The target is a bacterial capsular biosynthesis protein: MMDSFKEGGKKFVFDIDGVIALKREDLDYSQAQPNEKMIRIINALHDMGNTIALFTARGYVTGIDWSDVTKDQMERWGVKYDKLIMGKPNADYYVDDKNLNVEQLYDIFEE

The starting antibody Fv, numbered sequentially along each chain, is: VH: EVQLVESGGGLVQPGKSLKLSCEASGFTFRLFNMHWVRQAPGRGLESVAYINDDGSDTKYADAVKGRFTVSRDNAKNLLFLQMNILKSEDTAMYYCARLLDSRPYWGQGTMVTVSS VL: DIQMTQSPSSLPASLGDRVTINCQASQDIGSLLNWYQQKPGKAPKLLIYYADRLADGVPSRFSGSGSGRDSSFTISSLESEDIGSYYCQQSAKALRTFGPGTKLEIK

Backbone model:
Amino acid sequence: MMDSFKEGGKKFVFDIDGVIALKREDLDYSQAQPNEKMIRIINALHDMGNTIALFTARGYVTGIDWSDVTKDQMERWGVKYDKLIMGKPNADYYVDDKNLNVEQLYDIFEE
Amino acid sequence: EVQLVESGGGLVQPGKSLKLSCEASGFTFRLFNMHWVRQAPGRGLESVAYINDDGSDTKYADAVKGRFTVSRDNAKNLLFLQMNILKSEDTAMYYCARLLDSRPYWGQGTMVTVSS
Amino acid sequence: DIQMTQSPSSLPASLGDRVTINCQASQDIGSLLNWYQQKPGKAPKLLIYYADRLADGVPSRFSGSGSGRDSSFTISSLESEDIGSYYCQQSAKALRTFGPGTKLEIK
Repeated sequence: MMDSFKEGGKKFVFDIDGVIALKREDLDYSQAQPNEKMIRIINALHDMGNTIALFTARGYVTGIDWSDVTKDQMERWGVKYDKLIMGKPNADYYVDDKNLNVEQLYDIFEE
Repeated sequence: EVQLVESGGGLVQPGKSLKLSCEASGFTFRLFNMHWVRQAPGRGLESVAYINDDGSDTKYADAVKGRFTVSRDNAKNLLFLQMNILKSEDTAMYYCARLLDSRPYWGQGTMVTVSS
Repeated sequence: DIQMTQSPSSLPASLGDRVTINCQASQDIGSLLNWYQQKPGKAPKLLIYYADRLADGVPSRFSGSGSGRDSSFTISSLESEDIGSYYCQQSAKALRTFGPGTKLEIK
């Protein structure tokens, strides 16, 4: 797994809340706090030559444009990414055959 | 250091066209939404146009819809404002801006004067 | 578009005064409201973001409050360098909109 990531050239799509940002119960994303472990992993993946996209449900329910709040957080937290994609449908579960969960990434990077 | 440098302003007759440019440096331009904001002499700040990071979404103030077009060239770190059918009320200082709430950056502006 | 109103339009005040400026949005913007100061001939300078957070390097005499449609901005004790124009700006929608401004003058 790590050796495959070291070759670079992979495309990763990361959620934000509960992944890059610590999970919150409310929809005021201006209050979000960084998940430093995941940020180190994302930056390592990017430094290895992988493409990092961020895909978020922020604003899906309310219609508020959270893109600049999110971009400001990514810049302040030092997250290395190539694209922010808004408009992820809000859902209770996401099911995907290409999924890596947060704990798998922690195990791979020994975080 | 983040810098936004506007150019292309000047004196122009009503009904004519003018194209403003803004050169960005000191940040990864293609990742950020950009804005044009203007200020008529002695007046307040007025948003003119918005363009998102990849240029797929644009918004315009009602006063300029159908006359102005915002665009960007992410390979060259350039933001543009094409201003057609200029009117005397378009006379203003035009600012290029990255309006992140906690860390906004503004250019110094380029003056556009629309006069006979 | 979200329309912003601001009062007062002009505010003469004495050094040391407590100064308050009010801002209203035409719809609920939550706390996505910023305050800018502008000196003549200069680009606007951010003072307050997200309604009540002090921008880096801004003196603590500046503060903000509010949510929803109503916000206010306060200078606790006016100083001579605070002369200028003050604008609220919503950031809940892609096209930002500004209040019409408040011109603060020392009398």

Every structure and outcome here comes from a computer prediction of the interface, and none has been measured in an experiment.

## Candidate 1

What happens when the starting design takes VH F32L + VH D53Y + VL A94V?

It becomes far less likely to bind, by the model. Originally VH Phe32 rests against target Lys71, VH Asp53 forms a salt bridge with that lysine, and VL Ala94 grazes target Asp65. The candidate cannot be placed reliably, so its contacts are unknown. Taking both an aromatic neighbor and a countercharge from the lysine is a plausible cause, though no change is tested alone.

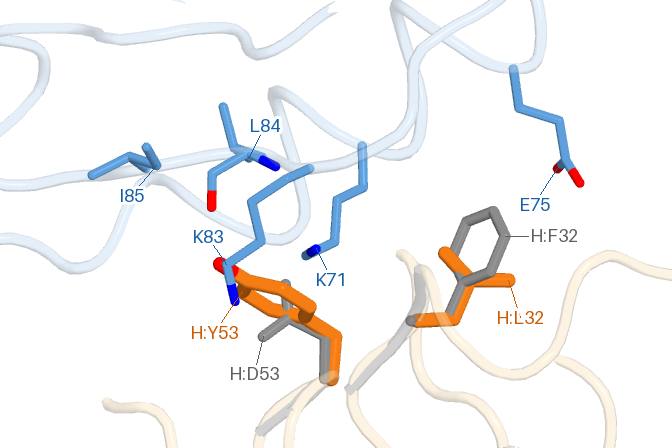
VH D53Y + VH F32L are laid onto the earlier pose near target Lys71, Glu75 and Lys83, with old side chains gray, new ones orange and target residues blue. Throughout, dashed lines are the polar contacts of just the one model drawn; the text goes by what most predictions agree on, which may be fewer bonds.

## Candidate 2

How does the starting design respond to VH D57N + VL G30Y?

Predicted affinity is higher, making this the best design so far. VL Gly30 has no lasting contact, whereas the tyrosine lies against target Leu27, Asp28, Ile64 and Trp66. VL Ser31 also gains a hydrogen bond to target Asp28, and VL Ala92 meets target Ile64. VH position 57 stays off the target with either residue, so covering these loops is the likelier explanation, although the changes are not separated.

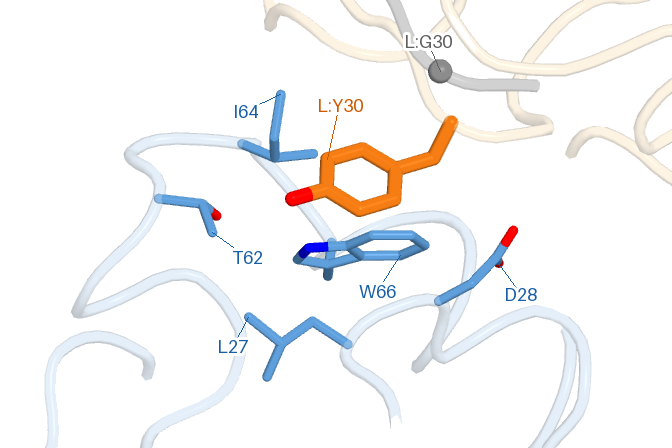
VL G30Y is shown with target Leu27, Asp28, Ile64 and Trp66.

## Candidate 3

What does VH D101S do on its own?

The calculation favors it, and it is carried forward. VH Asp101, in CDR-H3, only brushes target Val69, and serine makes no consistent contact. Elsewhere, VH Leu100 gains packing against target Lys71, while VH Asn33 loses packing against target Asp68 and Lys71. These shifts do not clearly explain the gain. Removing a negative charge near target Asp68 and Asp72 may ease repulsion.

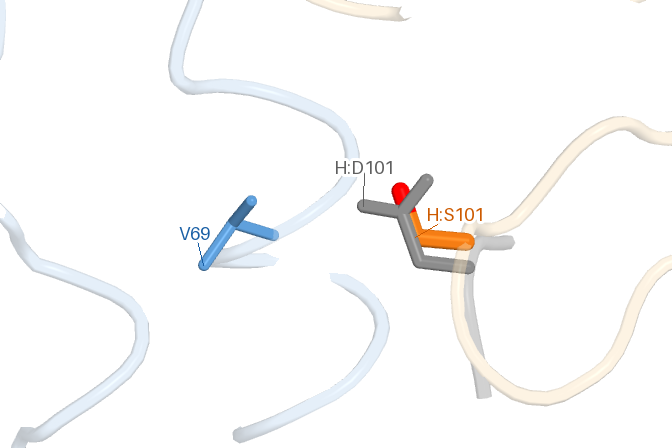
VH D101S appears beside target Val69.

## Candidate 4

Does VL R53Q make a difference?

Predicted affinity is about the same, so arginine stays. Glutamine gives up the hydrogen bond from this CDR-L2 position to target Gln31. VH Arg103 also loses its salt bridge to target Asp72 and its contact with the like-charged target Arg76. The bond to Gln31 appears dispensable, or its loss is offset.

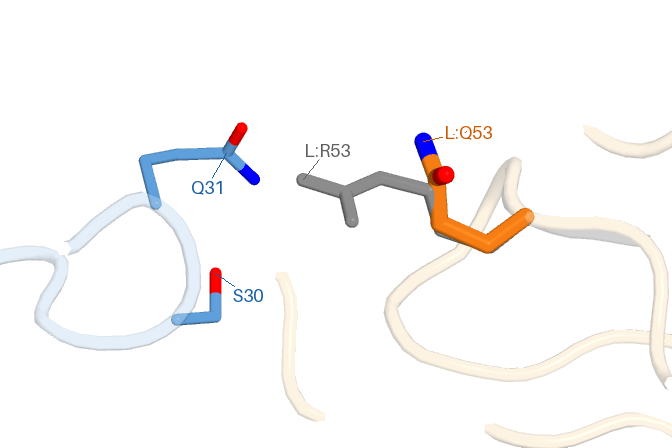
VL R53Q is drawn with target Ser30 and Gln31.

## Candidate 5

What comes of VL S91H in CDR-L3?

The calculation has no clear preference, and the change is not kept. Serine skims target Asp65, while histidine skims both that residue and target Val69. There seems to be room for the ring, but it finds no firm interaction.

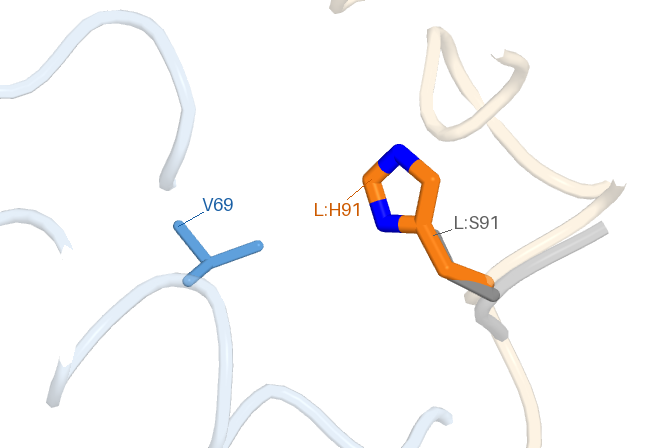
VL S91H is shown near target Val69.

## Candidate 6

How does VH N33L + VL R96T fare?

The pair is strongly disfavored by the calculation. In the best design so far, VH Asn33 hydrogen-bonds to target Ser67 and Asp68, and VL Arg96 forms a salt bridge with the same aspartate. The candidate yields no dependable binding arrangement. Leucine's side chain cannot hydrogen-bond, and threonine is short and neutral, so together they probably deprive target Asp68 of its polar partners.

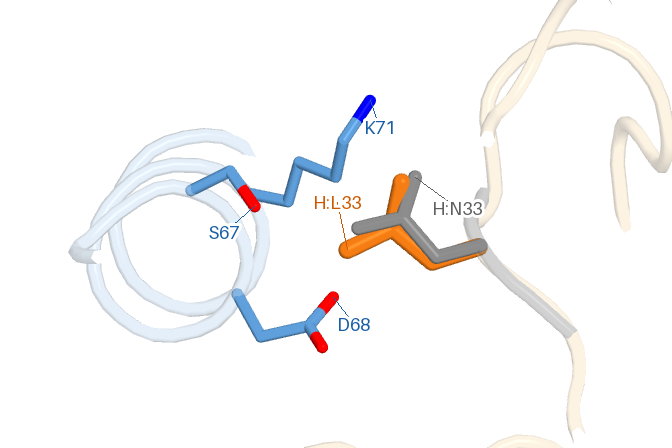
VH N33L is overlaid on the earlier pose beside target Ser67, Asp68 and Lys71.

## Candidate 7

What follows from VH L31Y + VH S102F + VL A92K?

Predicted affinity is much lower. VH Tyr31 gains a hydrogen bond to the backbone of target Asp82 but loses leucine's packing against target Tyr81. VH Phe102 replaces serine's hydrogen bond to target Asp72 with a backbone one and leans on target Asp72 and Arg76. VL Lys92 still meets target Ile64 but loses the backbone bond to target Asp65.

Salt bridges from VH Asp54 to target Lys83 and from VH Arg103 to target Asp72 also disappear. The added bulk may disturb the surrounding polar contacts, but no single change can be blamed.

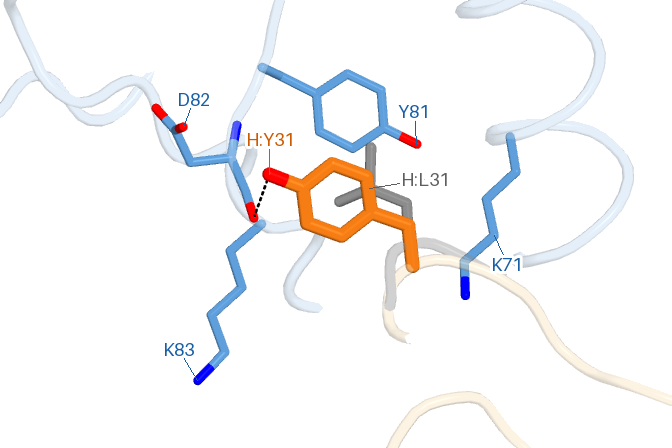
VH L31Y appears with target Lys71, Tyr81, Asp82 and Lys83.

## Candidate 8

Where does VH L31I + VH R103N leave the design?

By the model, it is less likely to bind. VH Ile31 keeps the backbone bond to target Lys71 and the packing against target Tyr81, but not that against Asp82. VH Arg103 forms salt bridges with target Asp72 and Glu75, which the shorter, neutral asparagine hardly reaches. Losing that pairing may outweigh any relief from leaving target Arg76, though the isoleucine could contribute too.

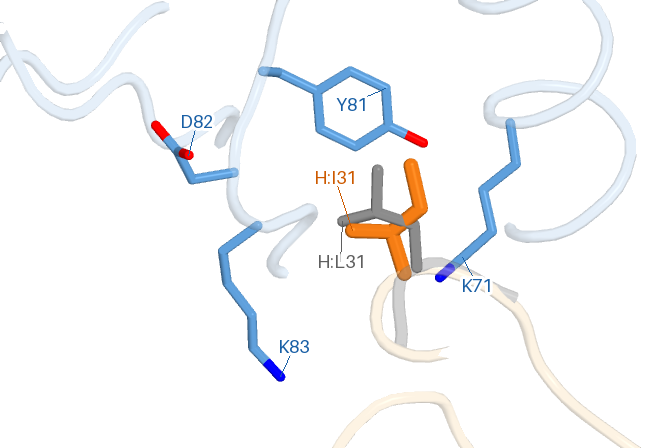
VH L31I is drawn among target Lys71, Tyr81, Asp82 and Lys83.

## Candidate 9

What is the effect of VH F32Y + VL S31N?

Predicted affinity holds roughly level, and the pair is set aside. VH Tyr32 keeps the ring against target Lys71 and adds a hydrogen bond to target Glu75. VL Asn31 bonds to target Asp28 and Ser30, as serine does. Meanwhile VL Tyr30 loses its packing against target Leu27 and Asp28, so gains and losses may cancel.

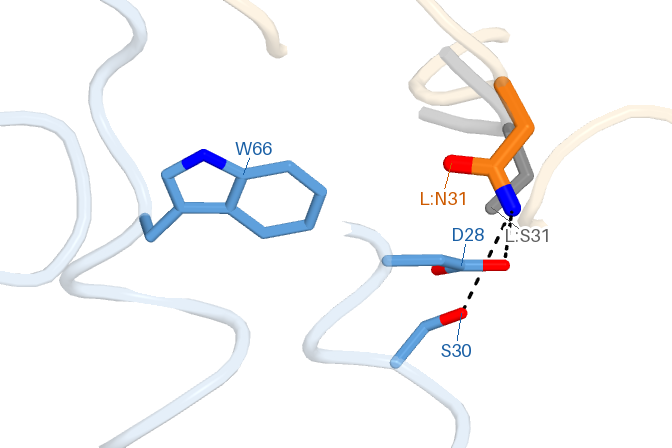
VL S31N is shown with target Asp28, Ser30 and Trp66.

## Candidate 10

How does the model judge VH R30L + VH N33Q in CDR-H1?

This candidate is far less likely to bind, by the model. VH Arg30 holds target Asp82 through a salt bridge and a hydrogen bond to its backbone, and leucine supplies neither. VH Gln33 keeps the bond to target Ser67 but trades target Asp68 for Lys71. VH Arg103 also loses its bridge to target Asp72. Leaving these acidic residues with fewer partners is the likely cost.

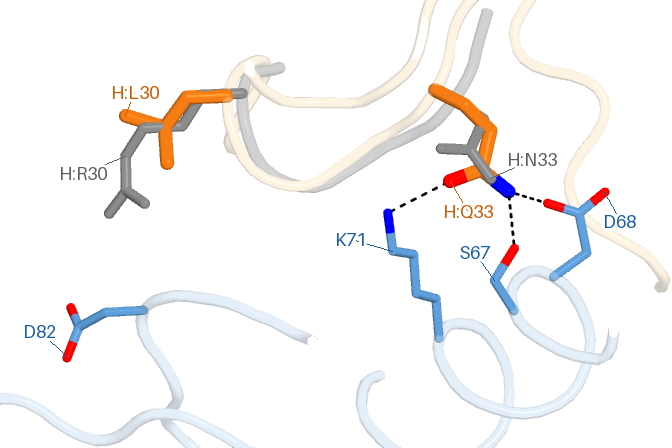
VH R30L + VH N33Q appear with target Ser67, Asp68, Lys71 and Asp82.

## Candidate 11

What does VL I29L + VL S31N + VL A94G bring?

The calculation favors it, and all three changes join the best design so far. VL Leu29 now grazes target Ile64, VL Asn31 preserves the bonds to target Asp28 and Ser30, and VL Gly94 drops a faint contact with target Asp65.

Elsewhere, VL Arg96 gains a salt bridge to target Asp65, VL Arg53 gains a hydrogen bond to target Ser30, and VH Phe32 settles against target Glu75. VL Tyr30 loses contact with target Ile64, and VL Lys93 its bond to target Gly63. The benefit may come indirectly from adjusted loops, and cannot be assigned to one change.

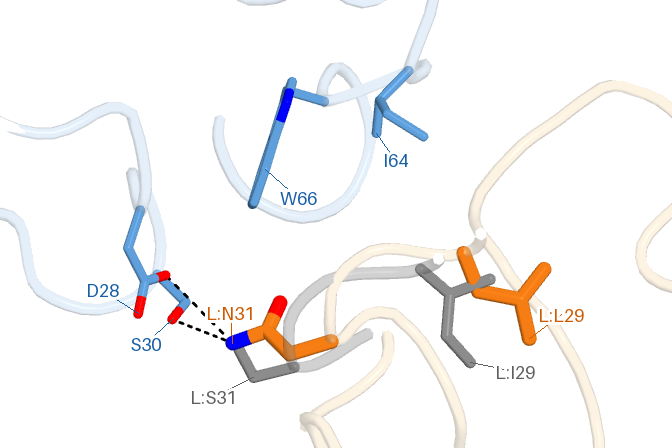
VL I29L + VL S31N are drawn with target Asp28, Ser30, Ile64 and Trp66.

## Candidate 12

How does VL Y50K play out?

Predicted affinity is lower, so tyrosine remains. Lysine lies against target Ser30 and Val69 as the ring does, but brings a positive charge close to target Arg76. VL Arg53 also loses a hydrogen bond to target Ser30. Repulsion is a reasonable explanation, and new CDR-H3 contacts with target Val69 and Asp72 do not appear to compensate.

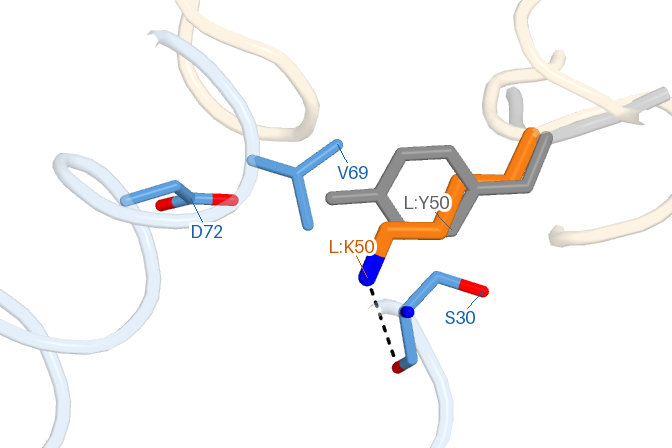
VL Y50K is shown beside target Ser30, Val69 and Asp72.

## Candidate 13

What results from VH N33T + VL L29Y + VL S91G?

The combination is disfavored by the calculation. VH Thr33 loses asparagine's bonds to target Ser67 and Asp68 and merely brushes target Lys71. VL Tyr29 loses a light touch on target Ile64, and VL position 91 stays marginal. A new salt bridge from VH Asp53 to target Lys83 does not rescue it. The missing hydrogen bonds probably matter most, although VH Asn33 is never changed alone.

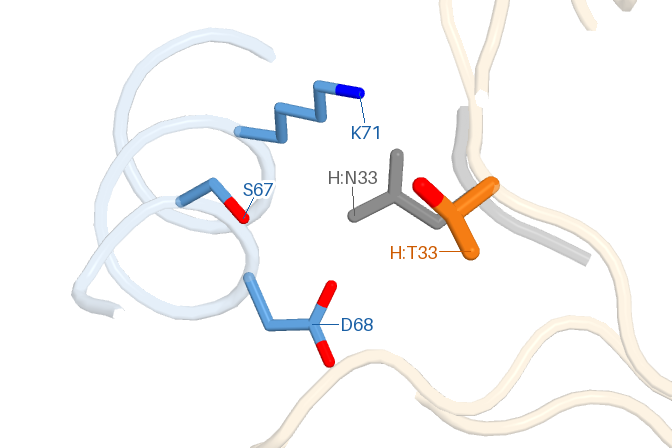
VH N33T appears with target Ser67, Asp68 and Lys71.

## Candidate 14

What does the calculation make of VH R98S + VL N31G?

It predicts lower affinity. VH Ser98 cannot replace arginine's salt bridge to target Glu75, and VL Gly31 has no side chain to bond with target Asp28 and Ser30. VL Tyr30 shifts its packing from target Asp28 to Thr62 and Ile64. Both changes remove polar contacts, so either or both may be responsible.

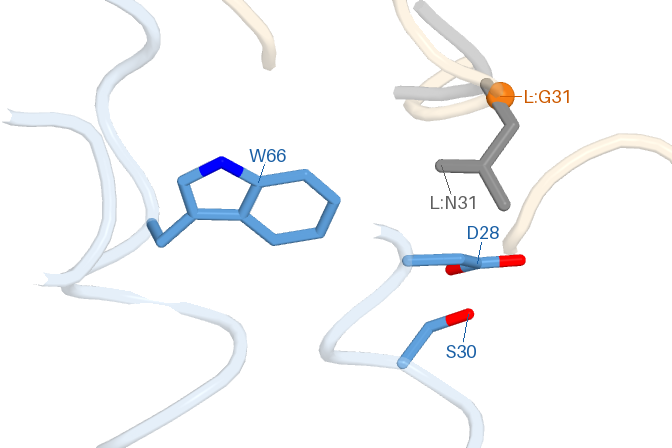
VL N31G is drawn near target Asp28, Ser30 and Trp66.

## Candidate 15

How does VH R98Y + VL Y30H + VL R53N compare with the best design so far?

The model rates it less likely to bind. VH Tyr98 reaches target Glu75 with a hydrogen bond in place of a salt bridge. VL His30 retains the packing against target Asp28 and Trp66, while VL Asn53 loses arginine's bonds to target Ser30. Since glutamine at VL position 53 is tolerated in an earlier design, the lost charge at VH position 98 is the stronger suspect.

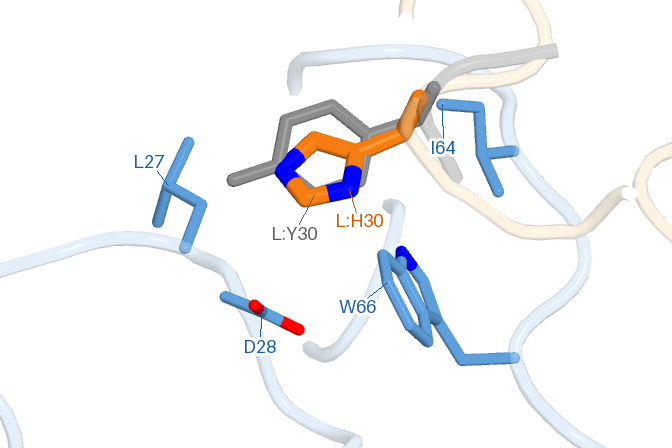
VL Y30H is shown with target Leu27, Asp28, Ile64 and Trp66.

## Candidate 16

Does VL L29M shift the prediction?

Computed affinity is essentially unchanged, and leucine is kept. Both side chains make only glancing contact with target Ile64, which suggests that either flexible hydrophobic residue serves at this CDR-L1 position.

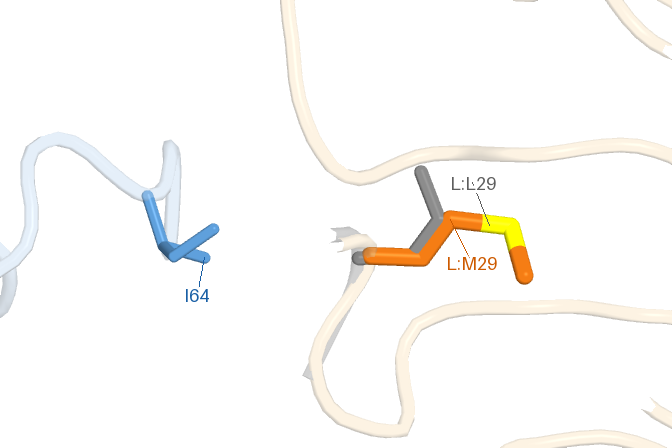
VL L29M appears next to target Ile64.

## Candidate 17

What happens with VL Y30D + VL Y50D?

The pair is neither favored nor disfavored by the calculation and is not adopted. VL Asp30 stays against target Trp66 and exchanges target Asp28 for Ile64. VL Asp50 keeps target Ser30 but loses Val69. New contacts, including a salt bridge from VH Asp53 to target Lys83, may compensate. Neither ring appears essential, and unlike lysine, aspartate at VL position 50 would not repel target Arg76.

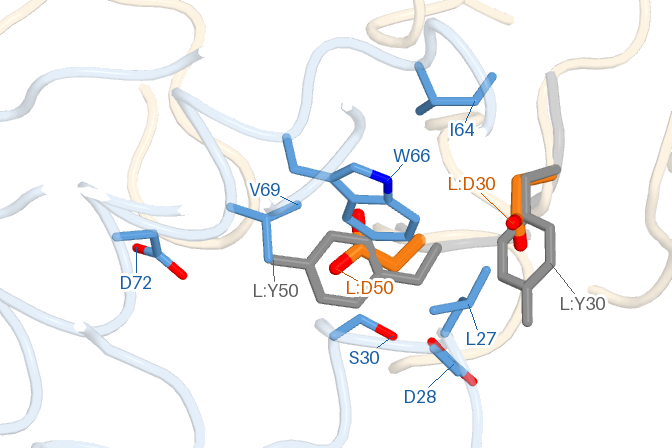
VL Y30D + VL Y50D are drawn with target Asp28, Ser30, Ile64, Trp66 and Val69.

## What the predictions favor

The overall best is candidate 11, whose predicted affinity is far higher than the starting design's and whose interface is modelled with confidence. It carries VH D57N + VH D101S and VL I29L + VL G30Y + VL S31N + VL A94G.

Its sequence is: VH: EVQLVESGGGLVQPGKSLKLSCEASGFTFRLFNMHWVRQAPGRGLESVAYINDDGSNTKYADAVKGRFTVSRDNAKNLLFLQMNILKSEDTAMYYCARLLSSRPYWGQGTMVTVSS VL: DIQMTQSPSSLPASLGDRVTINCQASQDLYNLLNWYQQKPGKAPKLLIYYADRLADGVPSRFSGSGSGRDSSFTISSLESEDIGSYYCQQSAKGLRTFGPGTKLEIK

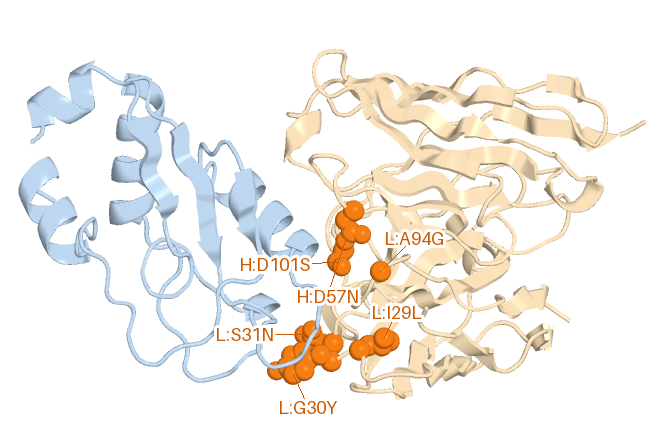
The whole final complex shows the target in pale blue and the binder in pale orange, with side chains that differ from the start as orange spheres.

The predictions favor a binder that matches the charges on and around the target helix spanning Ser67 to Arg76. That means arginines at VH 30 for target Asp82, at VH 98 and 103 for target Glu75, and at VL 96 for target Asp65 and Asp68. Aspartates at VH 53 and 54 answer target Lys71 and Lys83. Compact polar residues, VH Asn33 and Ser102, hydrogen-bond to the helix, while VH Leu31, Phe32 and Leu100 supply hydrophobic packing. Most of this evidence comes from contacts and combined changes, so individual contributions remain uncertain.

On the neighboring target loops, the predictions favor a side chain at VL 30 that reaches target Trp66, not necessarily an aromatic one, and serine or asparagine at VL 31 for target Asp28 and Ser30.

The clearest things to avoid, each isolated by a single change, are aspartate in place of serine at VH 101 and lysine at VL 50. The calculation also disfavors combinations that replace VH Asn33, remove the arginines paired with acidic target residues, strip target Lys71 of its partners, or add bulk at VH 31, VH 102 and VL 92 together.